The target is a bacterial SurA N-terminal domain-containing protein.

Target sequence: MSVGRSKVKKKVPVLIFFLFFSLQSAEIIETVVANLNGRAITYSEIIQEGELINIENNIPPDTALNQELKKKILDLVIFRIIAFQEAKSQNITVEDETVQKKVKTYKTNIYMPDFLKKYEISDLEFNTMIKMRLLGDKLTEDFVERRFKDKEPSYEEVTKAVSEWQKNLFKKQRLVFYSIP

Starting binder sequence: SLILRHAMRSLKKDIKNLIERLEENNGIEIDDDDYYADPDEDGNSTVNILARAFKAIDDDDDDVSFSGFQFMLLFKAILEEVIDDDDDDDDD

Here is the predicted structure of the unmutated complex.
């Protein structure tokens, strides 16, 4: 059927159809990329974390992410949730002063105000996000120190040991992975 | 952590070697004049952006976190992917 069959005289039905079609196109679709113990982890969370990692490393937040980076970021998001629970069970803490110092450092970055506005992140939420990152780092660093006590491992040896340790933490969870767009 | 600091130094050395290899193979010179990230048309801007981030981190040895170490591992993987693409083009 050719496009040229439409005539200007039939404007009223076309306008009603466009309005109805426009309302349908306003749907919000959120892709779930993993489920961790009943908690859905979304593609938007992967993109948000990638932007924050870029900002932390003085890279513009809109720098493209390939599929391999997206998978690694998903593992990191999952790990931070697990690490918060694991830190509590091990009585591992981070001082409030350390969190506040790190928050101040993040807020000196020129991209940070726009990032916080874009994702509607409150000061309390951001403090919690930074605390979770610091706890994950501390938990991992404590593992590395125990695993390689009195040794000088290569970075490959450190990476392999951390990967195996994280894999073992993941095995204790109800964890399902889906496709990443 | 002294263990992580030692591992990071070794990782930085390997990344420096990869960057030098990229510069030789592609005629890309990474300098301070391209500090702001201009959206690029061919992907070279992304490598330049990452190389500047590495230079800033390499100059700061005071405090090595696992997140920083993990970023450098990701960066190394990106550099290796770029180099492998260039080598495939030379096979013909």
């Amino acid at each position: 059927m050719s496009v040229g069959r439409s005539k200007v005289k039939k404007k009223v039905p076309v306008l009603i159809f466009f309005l109805f079609f426009s309302l349908q196109s306003a749907e919000i679709i959120e892709t779930v990329v993993a489920n961790l113990n009943g908690r859905a982890i979304t593609y938007s969370e992967i993109i948000q974390e990638g932007e924050l990692i870029n900002i932390e490393n003085n890279i513009p937040p809109d720098t493209a992410l390939n599929q391999e980076l997206k998978k690694k970021i998903l593992d990191l998001v999952i790990f931070r949730i697990i690490a918060f629970q694991e830190a509590k069970s091990q009585n591992i803490t981070v001082e409030d002063e350390t969190v506040q110092k790190k928050v101040k450092t993040y807020k000196t970055n020129i991209y940070m105000p726009d990032f916080l506005k874009k994702y509607e992140i409150s000061d309390l939420e951001f403090n919690t996000m930074i605390k979770m990152r610091l706890l994950g780092d501390k938990l991992t660093e404590d593992f590395v120190e125990r695993r390689f006590k009195d040794k000088e491992p290569s970075y490959e040896e450190v990476t392999k040991a951390v990967s195996e340790w994280q894999k073992n933490l993941f095995k204790k969870q109800r964890l399902v992975f889906y496709s990443i767009p | 952590s002294l263990i992580l600091r030692h591992a990071m130094r070794s990782l930085k050395k390997d990344i420096k070697n990869l960057i030098e290899r990229l510069e030789e193979n592609n005629g890309i010179e990474i300098d301070d004049d391209d500090y702001y990230a201009d959206p690029d048309e061919d992907g070279n801007s992304t490598v330049n952006i990452l190389a500047r981030a590495f230079k800033a981190i390499d100059d700061d040895d005071d405090d090595v976190s696992f997140s920083g170490f993990q970023f450098m591992l990701l960066f190394k993987a990106i550099l290796e992917e770029v180099i492998d693409d260039d080598d495939d083009d030379d096979d013909d």

All structures and binding effects described here are inferred by computation, and none has been measured.

The first candidate, F66I+S67D, has reduced predicted binding relative to the starting design, which remains the baseline. In binder helix 3, I66 still touches target T140 but loses the phenylalanine's contact with V162 and its backbone hydrogen bond to E141. Binder D67 trades serine's hydrogen bonding to target D137 for salt bridges with R80 and R133. It also lies near the target's acidic E49 and E56, so repulsion may offset those bridges, although neither replacement is tested alone.

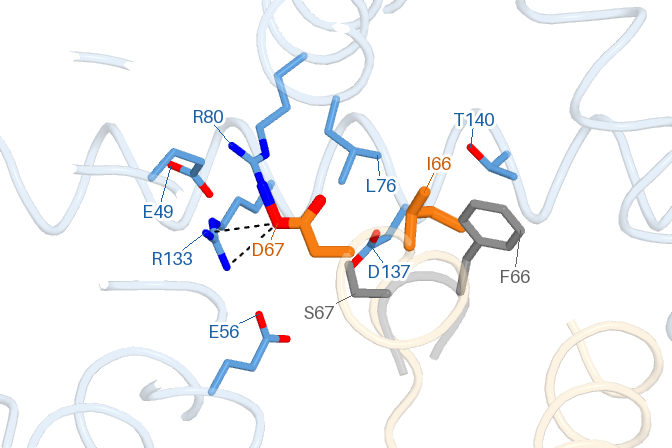
Binder F66I+S67D is shown with old side chains in gray, new ones in orange, and target residues including E56, R80, R133 and D137 in blue. Here and below, any dashes link polar atoms that lie close in one sampled model; the description keeps to bonds found in a majority of the models.

With L4E, predicted binding is sharply reduced. The leucine in binder helix 1 rests against target E141, and a glutamate there would plausibly be repelled. The candidate cannot be placed reliably on the target, so no new contacts are available to support that explanation.

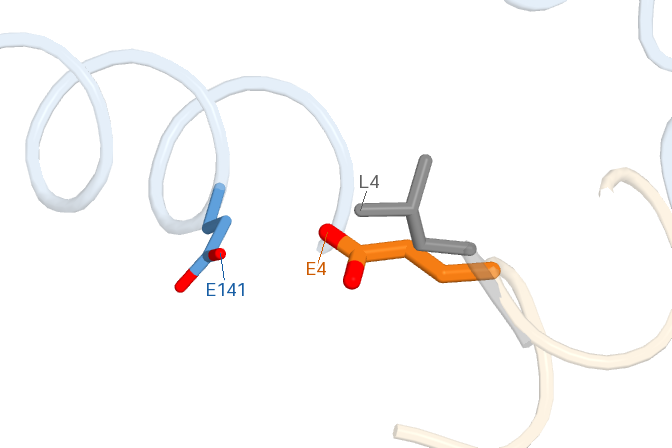
Binder L4E is shown beside target E141.

I49E+S67R also leaves predicted binding greatly reduced. In binder helix 2, I49 makes a hydrophobic contact with target I59, whereas the glutamate only grazes N58 and I59. Binder R67 gives up hydrogen bonding to target D137 and pairs with E56, close to the positive R80 and R133. Losing the I59 contact with nothing in its place is a possible cause, but the two effects are not separated.

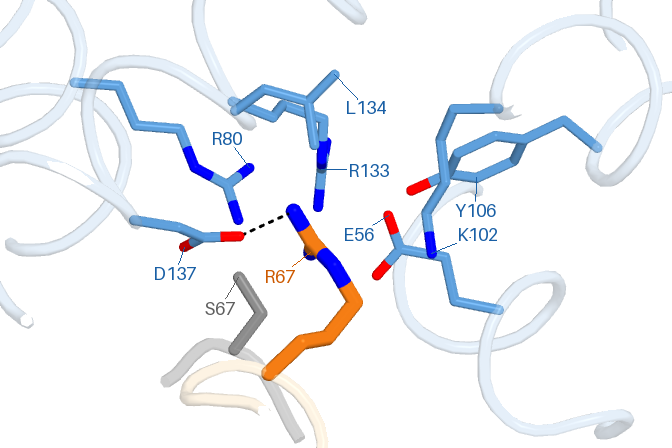
Binder S67R is shown among target E56, R80, R133 and D137.

Predicted binding is improved by I3P, which becomes the baseline. Near the start of binder helix 1, proline keeps the isoleucine's contacts with target E145, F148 and P153, giving up V144. Further along, binder A7 gains a backbone-to-backbone hydrogen bond with target P153 and a contact with V158, while binder S10 bonds to the backbone of target Y155. Proline is well tolerated in a helix's first turn, and its compact ring may let this helix settle more favorably.

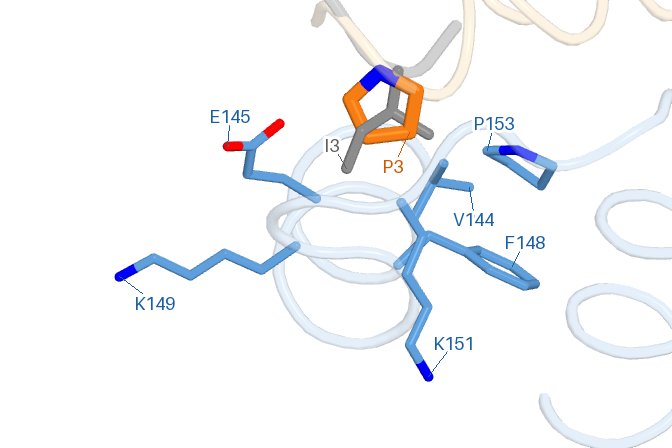
Binder I3P is shown with target V144, E145, F148 and P153.

For P3M+L74R, predicted binding is reduced by a large margin. Methionine meets the same target residues as proline, so the contacts say little about its role. In binder helix 3, L74 lies against target L69 and K72, while the arginine only brushes I53 and L69. Binder A53 and F71 also lose target I59. A positive charge may fit poorly in this partly hydrophobic site beside a lysine, though removing the proline could contribute.

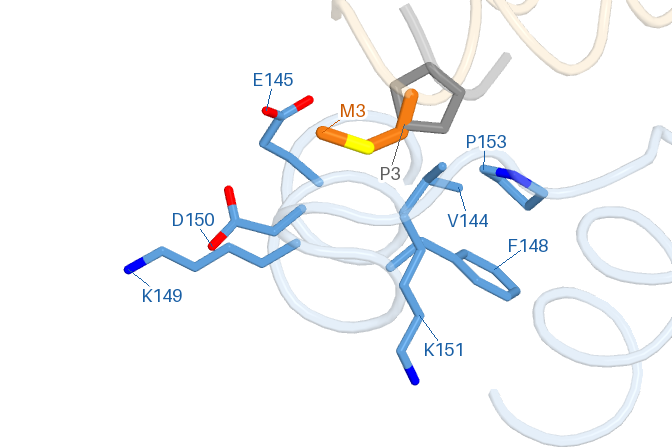
Binder P3M is shown with target E145, F148 and P153.

E81S leaves predicted binding essentially unchanged and is not kept. The glutamate in binder helix 3 hydrogen bonds to target N66, whereas the shorter serine finds no lasting partner. That bond appears to contribute little.

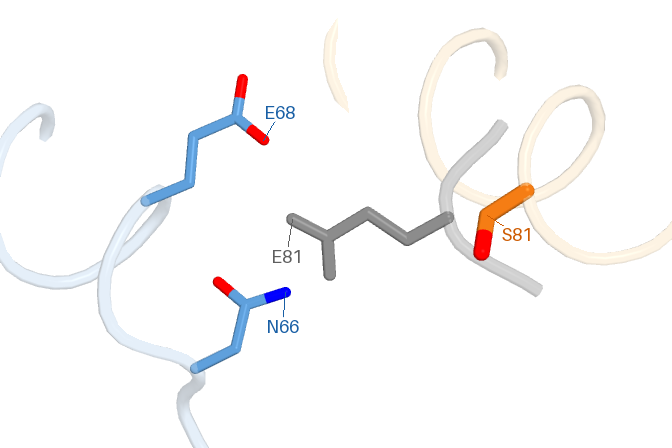
Binder E81S is shown near target N66 and E68.

The candidate A53E+S65A+F71Y+E81R shows reduced predicted binding. Binder A53 and F71 both touch target I59; their more polar successors leave it and hydrogen bond to target N58 and N57, respectively. Binder I49 loses I59 too, and binder L73 and L74 lose target T159 and L69. Binder loop position 65 stays marginal, and R81 drops the bond to target N66. The new hydrogen bonds seem a poor exchange for hydrophobic coverage, but no single replacement can be blamed.

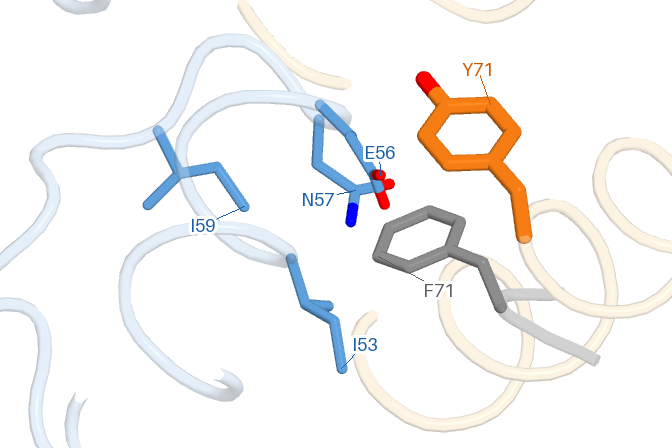
Binder F71Y is shown with target I53, E56, N57 and I59.

With I49R+L50Y, predicted binding is improved, and both replacements enter the baseline. The original helix 2 side chains contact only target I59. Binder R49 now extends along target P60 and T63, forming a salt bridge with D62 and a hydrogen bond with T63. Binder Y50 retains target I59, reaches T63 and L69, and hydrogen bonds to N54. Binder T46 also meets target T63. Together, the longer side chains probably help by adding polar partners while keeping I59 covered.

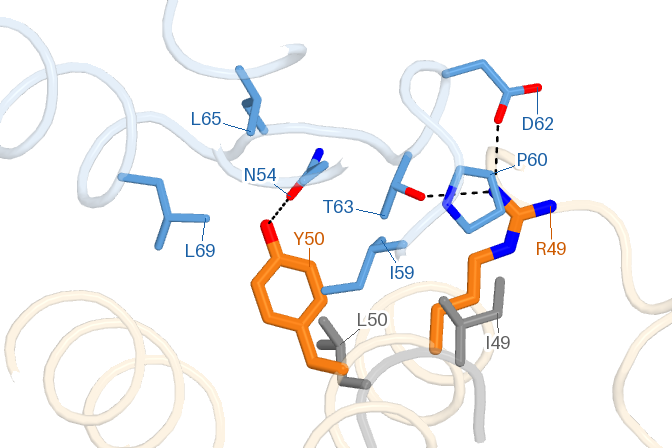
Binder I49R+L50Y is shown with target N54, I59, P60, D62 and T63.

Predicted binding is about the same after R49E+S67Q, so the baseline stands. Binder E49 lacks the salt bridge to target D62 and the hydrogen bond to T63, but still lies along P60 and T63. Binder Q67 bonds to target K102 instead of R80 and D137, and binder Y50 loses target L69. Tolerance of the charge reversal suggests that the salt bridge is dispensable when position 49 stays against this target loop.

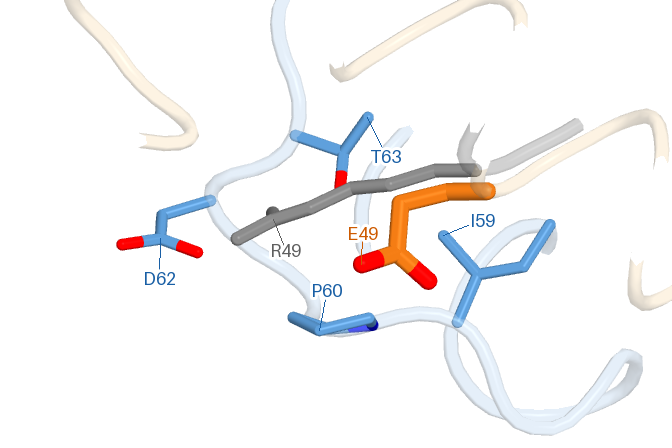
Binder R49E is shown with target I59, P60, D62 and T63.

P3I+Y50L restores two starting residues, and predicted binding is strongly reduced. Binder I3 regains target V144, yet binder A7 loses target V158 and binder S10 loses its bond to the backbone of target Y155. Binder L50 keeps only target I59, and the salt bridge from binder R49 to target D62 disappears. Both reversions undo contacts that accompanied earlier gains, so both may share the cost.

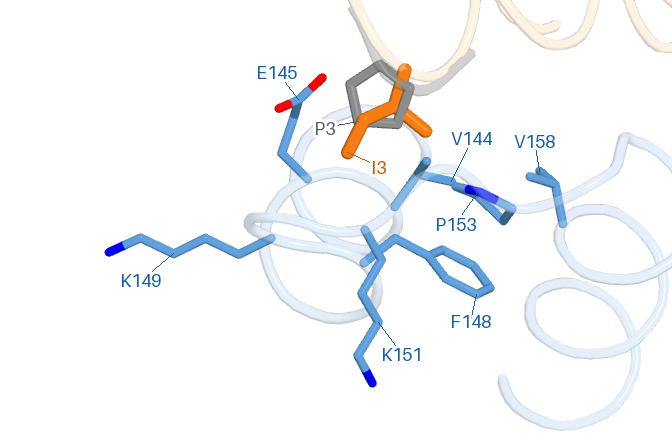
Binder P3I is shown with target V144, F148, P153 and V158.

S1N+L2E+D14E+F66A gives improved predicted binding and becomes the baseline. Binder N1 hydrogen bonds to the backbone of target E141, where serine bonded to E145, and binder E2 has no persistent target contact. Binder E14 stays against target Y155, losing the aspartate's hydrogen bond but also its proximity to the acidic E156. Binder A66 gives up target V162 while keeping D137, T140 and the backbone bond to E141. Elsewhere, contacts are both gained and lost. Relief of repulsion may help and the aromatic ring seems unnecessary, but the credit belongs to the set.

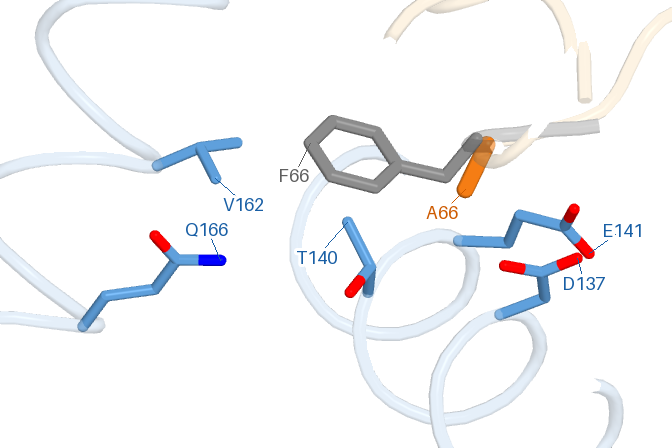
Binder F66A is shown with target D137, T140, E141 and V162.

S67R+K76L makes no appreciable difference to predicted binding and is not carried forward. Binder R67 replaces serine's hydrogen bond to target D137 with a salt bridge and bonds to Y106, but sits near the positive K102, which may cancel the benefit. Binder position 76 touches target Y155 as either lysine or leucine, suggesting that this contact needs no charge.

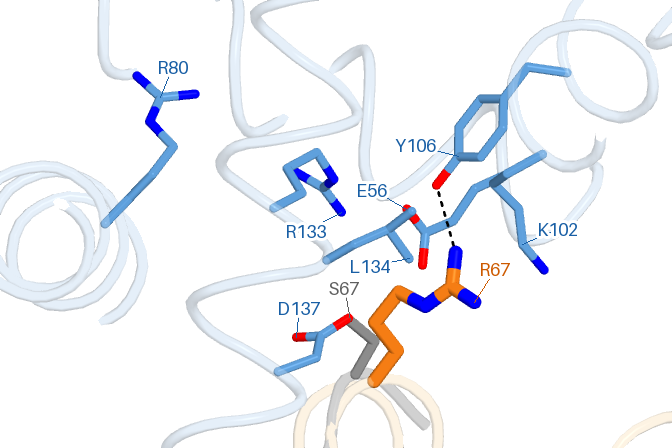
Binder S67R is shown with target E56, K102, Y106 and D137.

After R49E+S67N, predicted binding is effectively unchanged, and the baseline is retained. Binder E49 lies against target I59, P60 and T63 without arginine's polar bonds, while binder N67 bonds to target E56 instead of D137. Binder T46 gains a bond to the backbone of target A64, and binder Y50 loses target T63. With Y50 present, position 49 again seems to accept either charge.

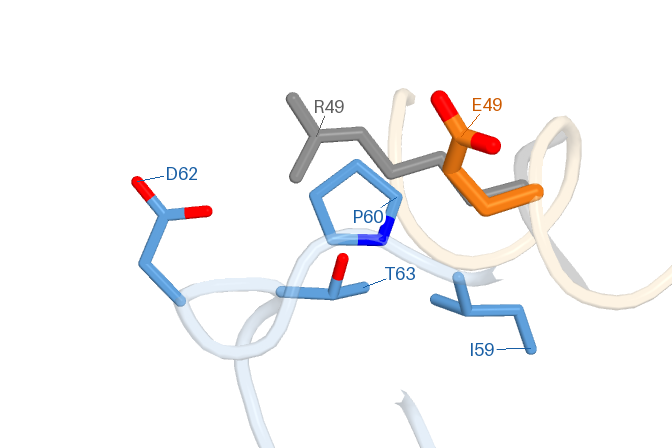
Binder R49E is shown beside target I59, P60, D62 and T63.

Predicted binding is reduced with T46A+F71L. Alanine at binder position 46 no longer reaches target T63. Binder L71 keeps target N57 and picks up I53 and E56, but lets go of I59. Among other shifts, the backbone bond between binder A7 and target P153 is lost. Both smaller side chains withdraw from the target loop carrying I59 and T63, which may explain the decline.

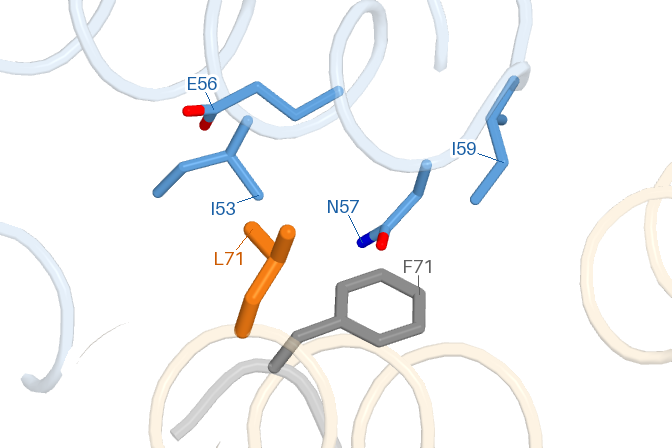
Binder F71L is shown with target I53, E56, N57 and I59.

On its own, S67R leaves predicted binding roughly level, so serine stays. In place of serine's hydrogen bond to target D137, the arginine forms salt bridges with E56 and D137 while approaching R133. This part of the target mixes positive and negative charges, so attraction and repulsion may largely balance.

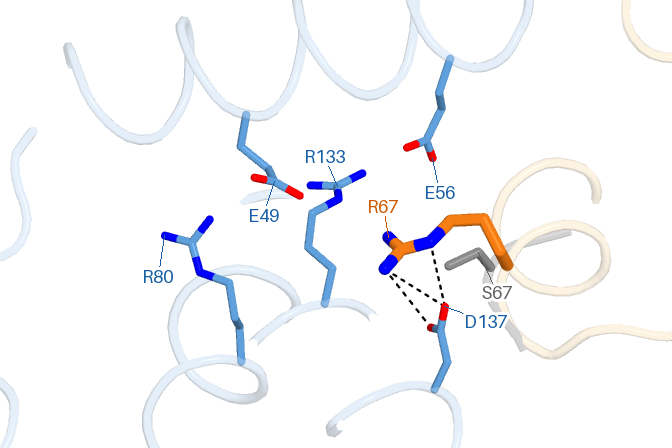
Binder S67R is shown among target E49, E56, R80, R133 and D137.

For A53G+E81S, predicted binding is reduced. The methyl group of binder A53 sits against target N57 and I59, whereas glycine only skims N57 and N58. Binder S81 loses the bond to target N66, and bonds from binder A7 to target P153 and from binder R49 to target T63 also go. Since E81S alone is neutral on an earlier baseline, glycine is the likelier cause, perhaps through lost packing and a less stable helix 2.

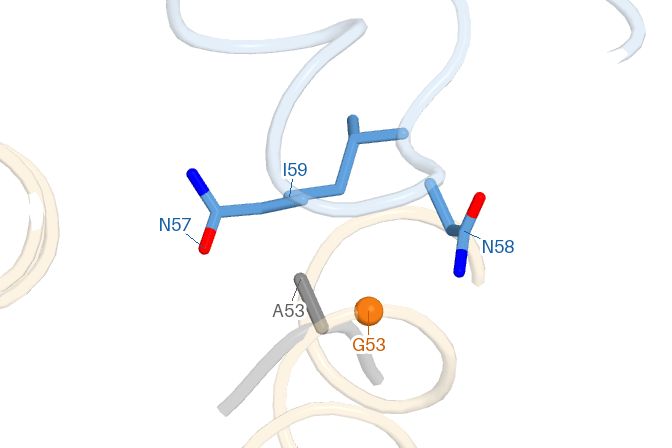
Binder A53G is shown with target N57, N58 and I59.

L74A+K76R results in reduced predicted binding. Binder A74 keeps target K72 but loses the leucine's contact with I53. Binder R76 stays against target Y155 and adds a hydrogen bond to it, while binder A7 loses its backbone bond to target P153 and binder S10 its packing against target S154 and Y155. Removing hydrophobic bulk at position 74 is a plausible cause, though it is not isolated.

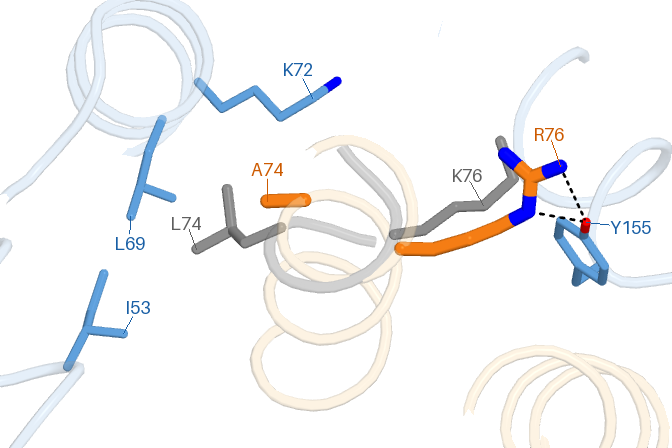
Binder L74A+K76R is shown with target I53, L69, K72 and Y155.

The best design overall carries S1N+L2E+I3P+D14E+I49R+L50Y+F66A. Its predicted binding is greatly improved over the start, and its interface is modelled with confidence.

Final binder sequence: NEPLRHAMRSLKKEIKNLIERLEENNGIEIDDDDYYADPDEDGNSTVNRYARAFKAIDDDDDDVSASGFQFMLLFKAILEEVIDDDDDDDDD

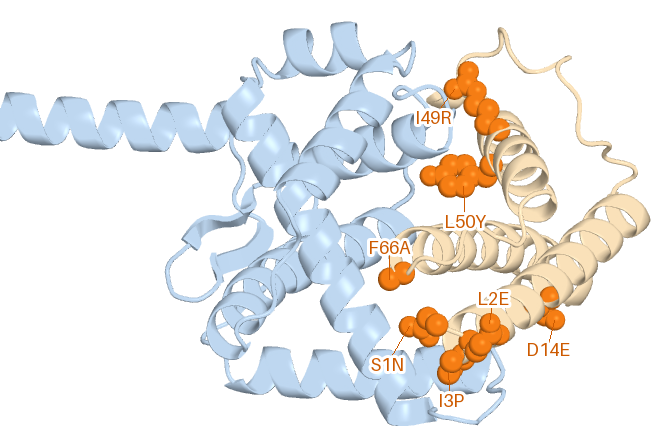
The whole final complex is shown with the target in pale blue, the binder in pale orange, and side chains that differ from the start as orange spheres.

The predictions favor a binder that covers target I59 and the loop running on to T63. That means tyrosine at binder position 50, alanine at 53 and phenylalanine at 71, with T46 alongside and a long side chain at 49, where either arginine or glutamate serves once Y50 is present. Nearby, leucine is favored at binder position 74, against target I53 and K72. In helix 1, proline at position 3 is the only gain traced to a single replacement. It meets target F148 and P153, while binder A7 and S10 bond to the target backbone and binder L11, E14, F69 and K76 surround target Y155.

Binder position 66 can be small, and neither extra salt bridges at 67 nor the hydrogen bond at 81 brings a clear predicted benefit. The predictions argue against glutamate at binder position 4, beside target E141. With less certainty, because these replacements come in combinations, they also disfavor aspartate at 67, glycine or glutamate at 53, arginine or alanine at 74, and changes at 71 that give up contact with target I59.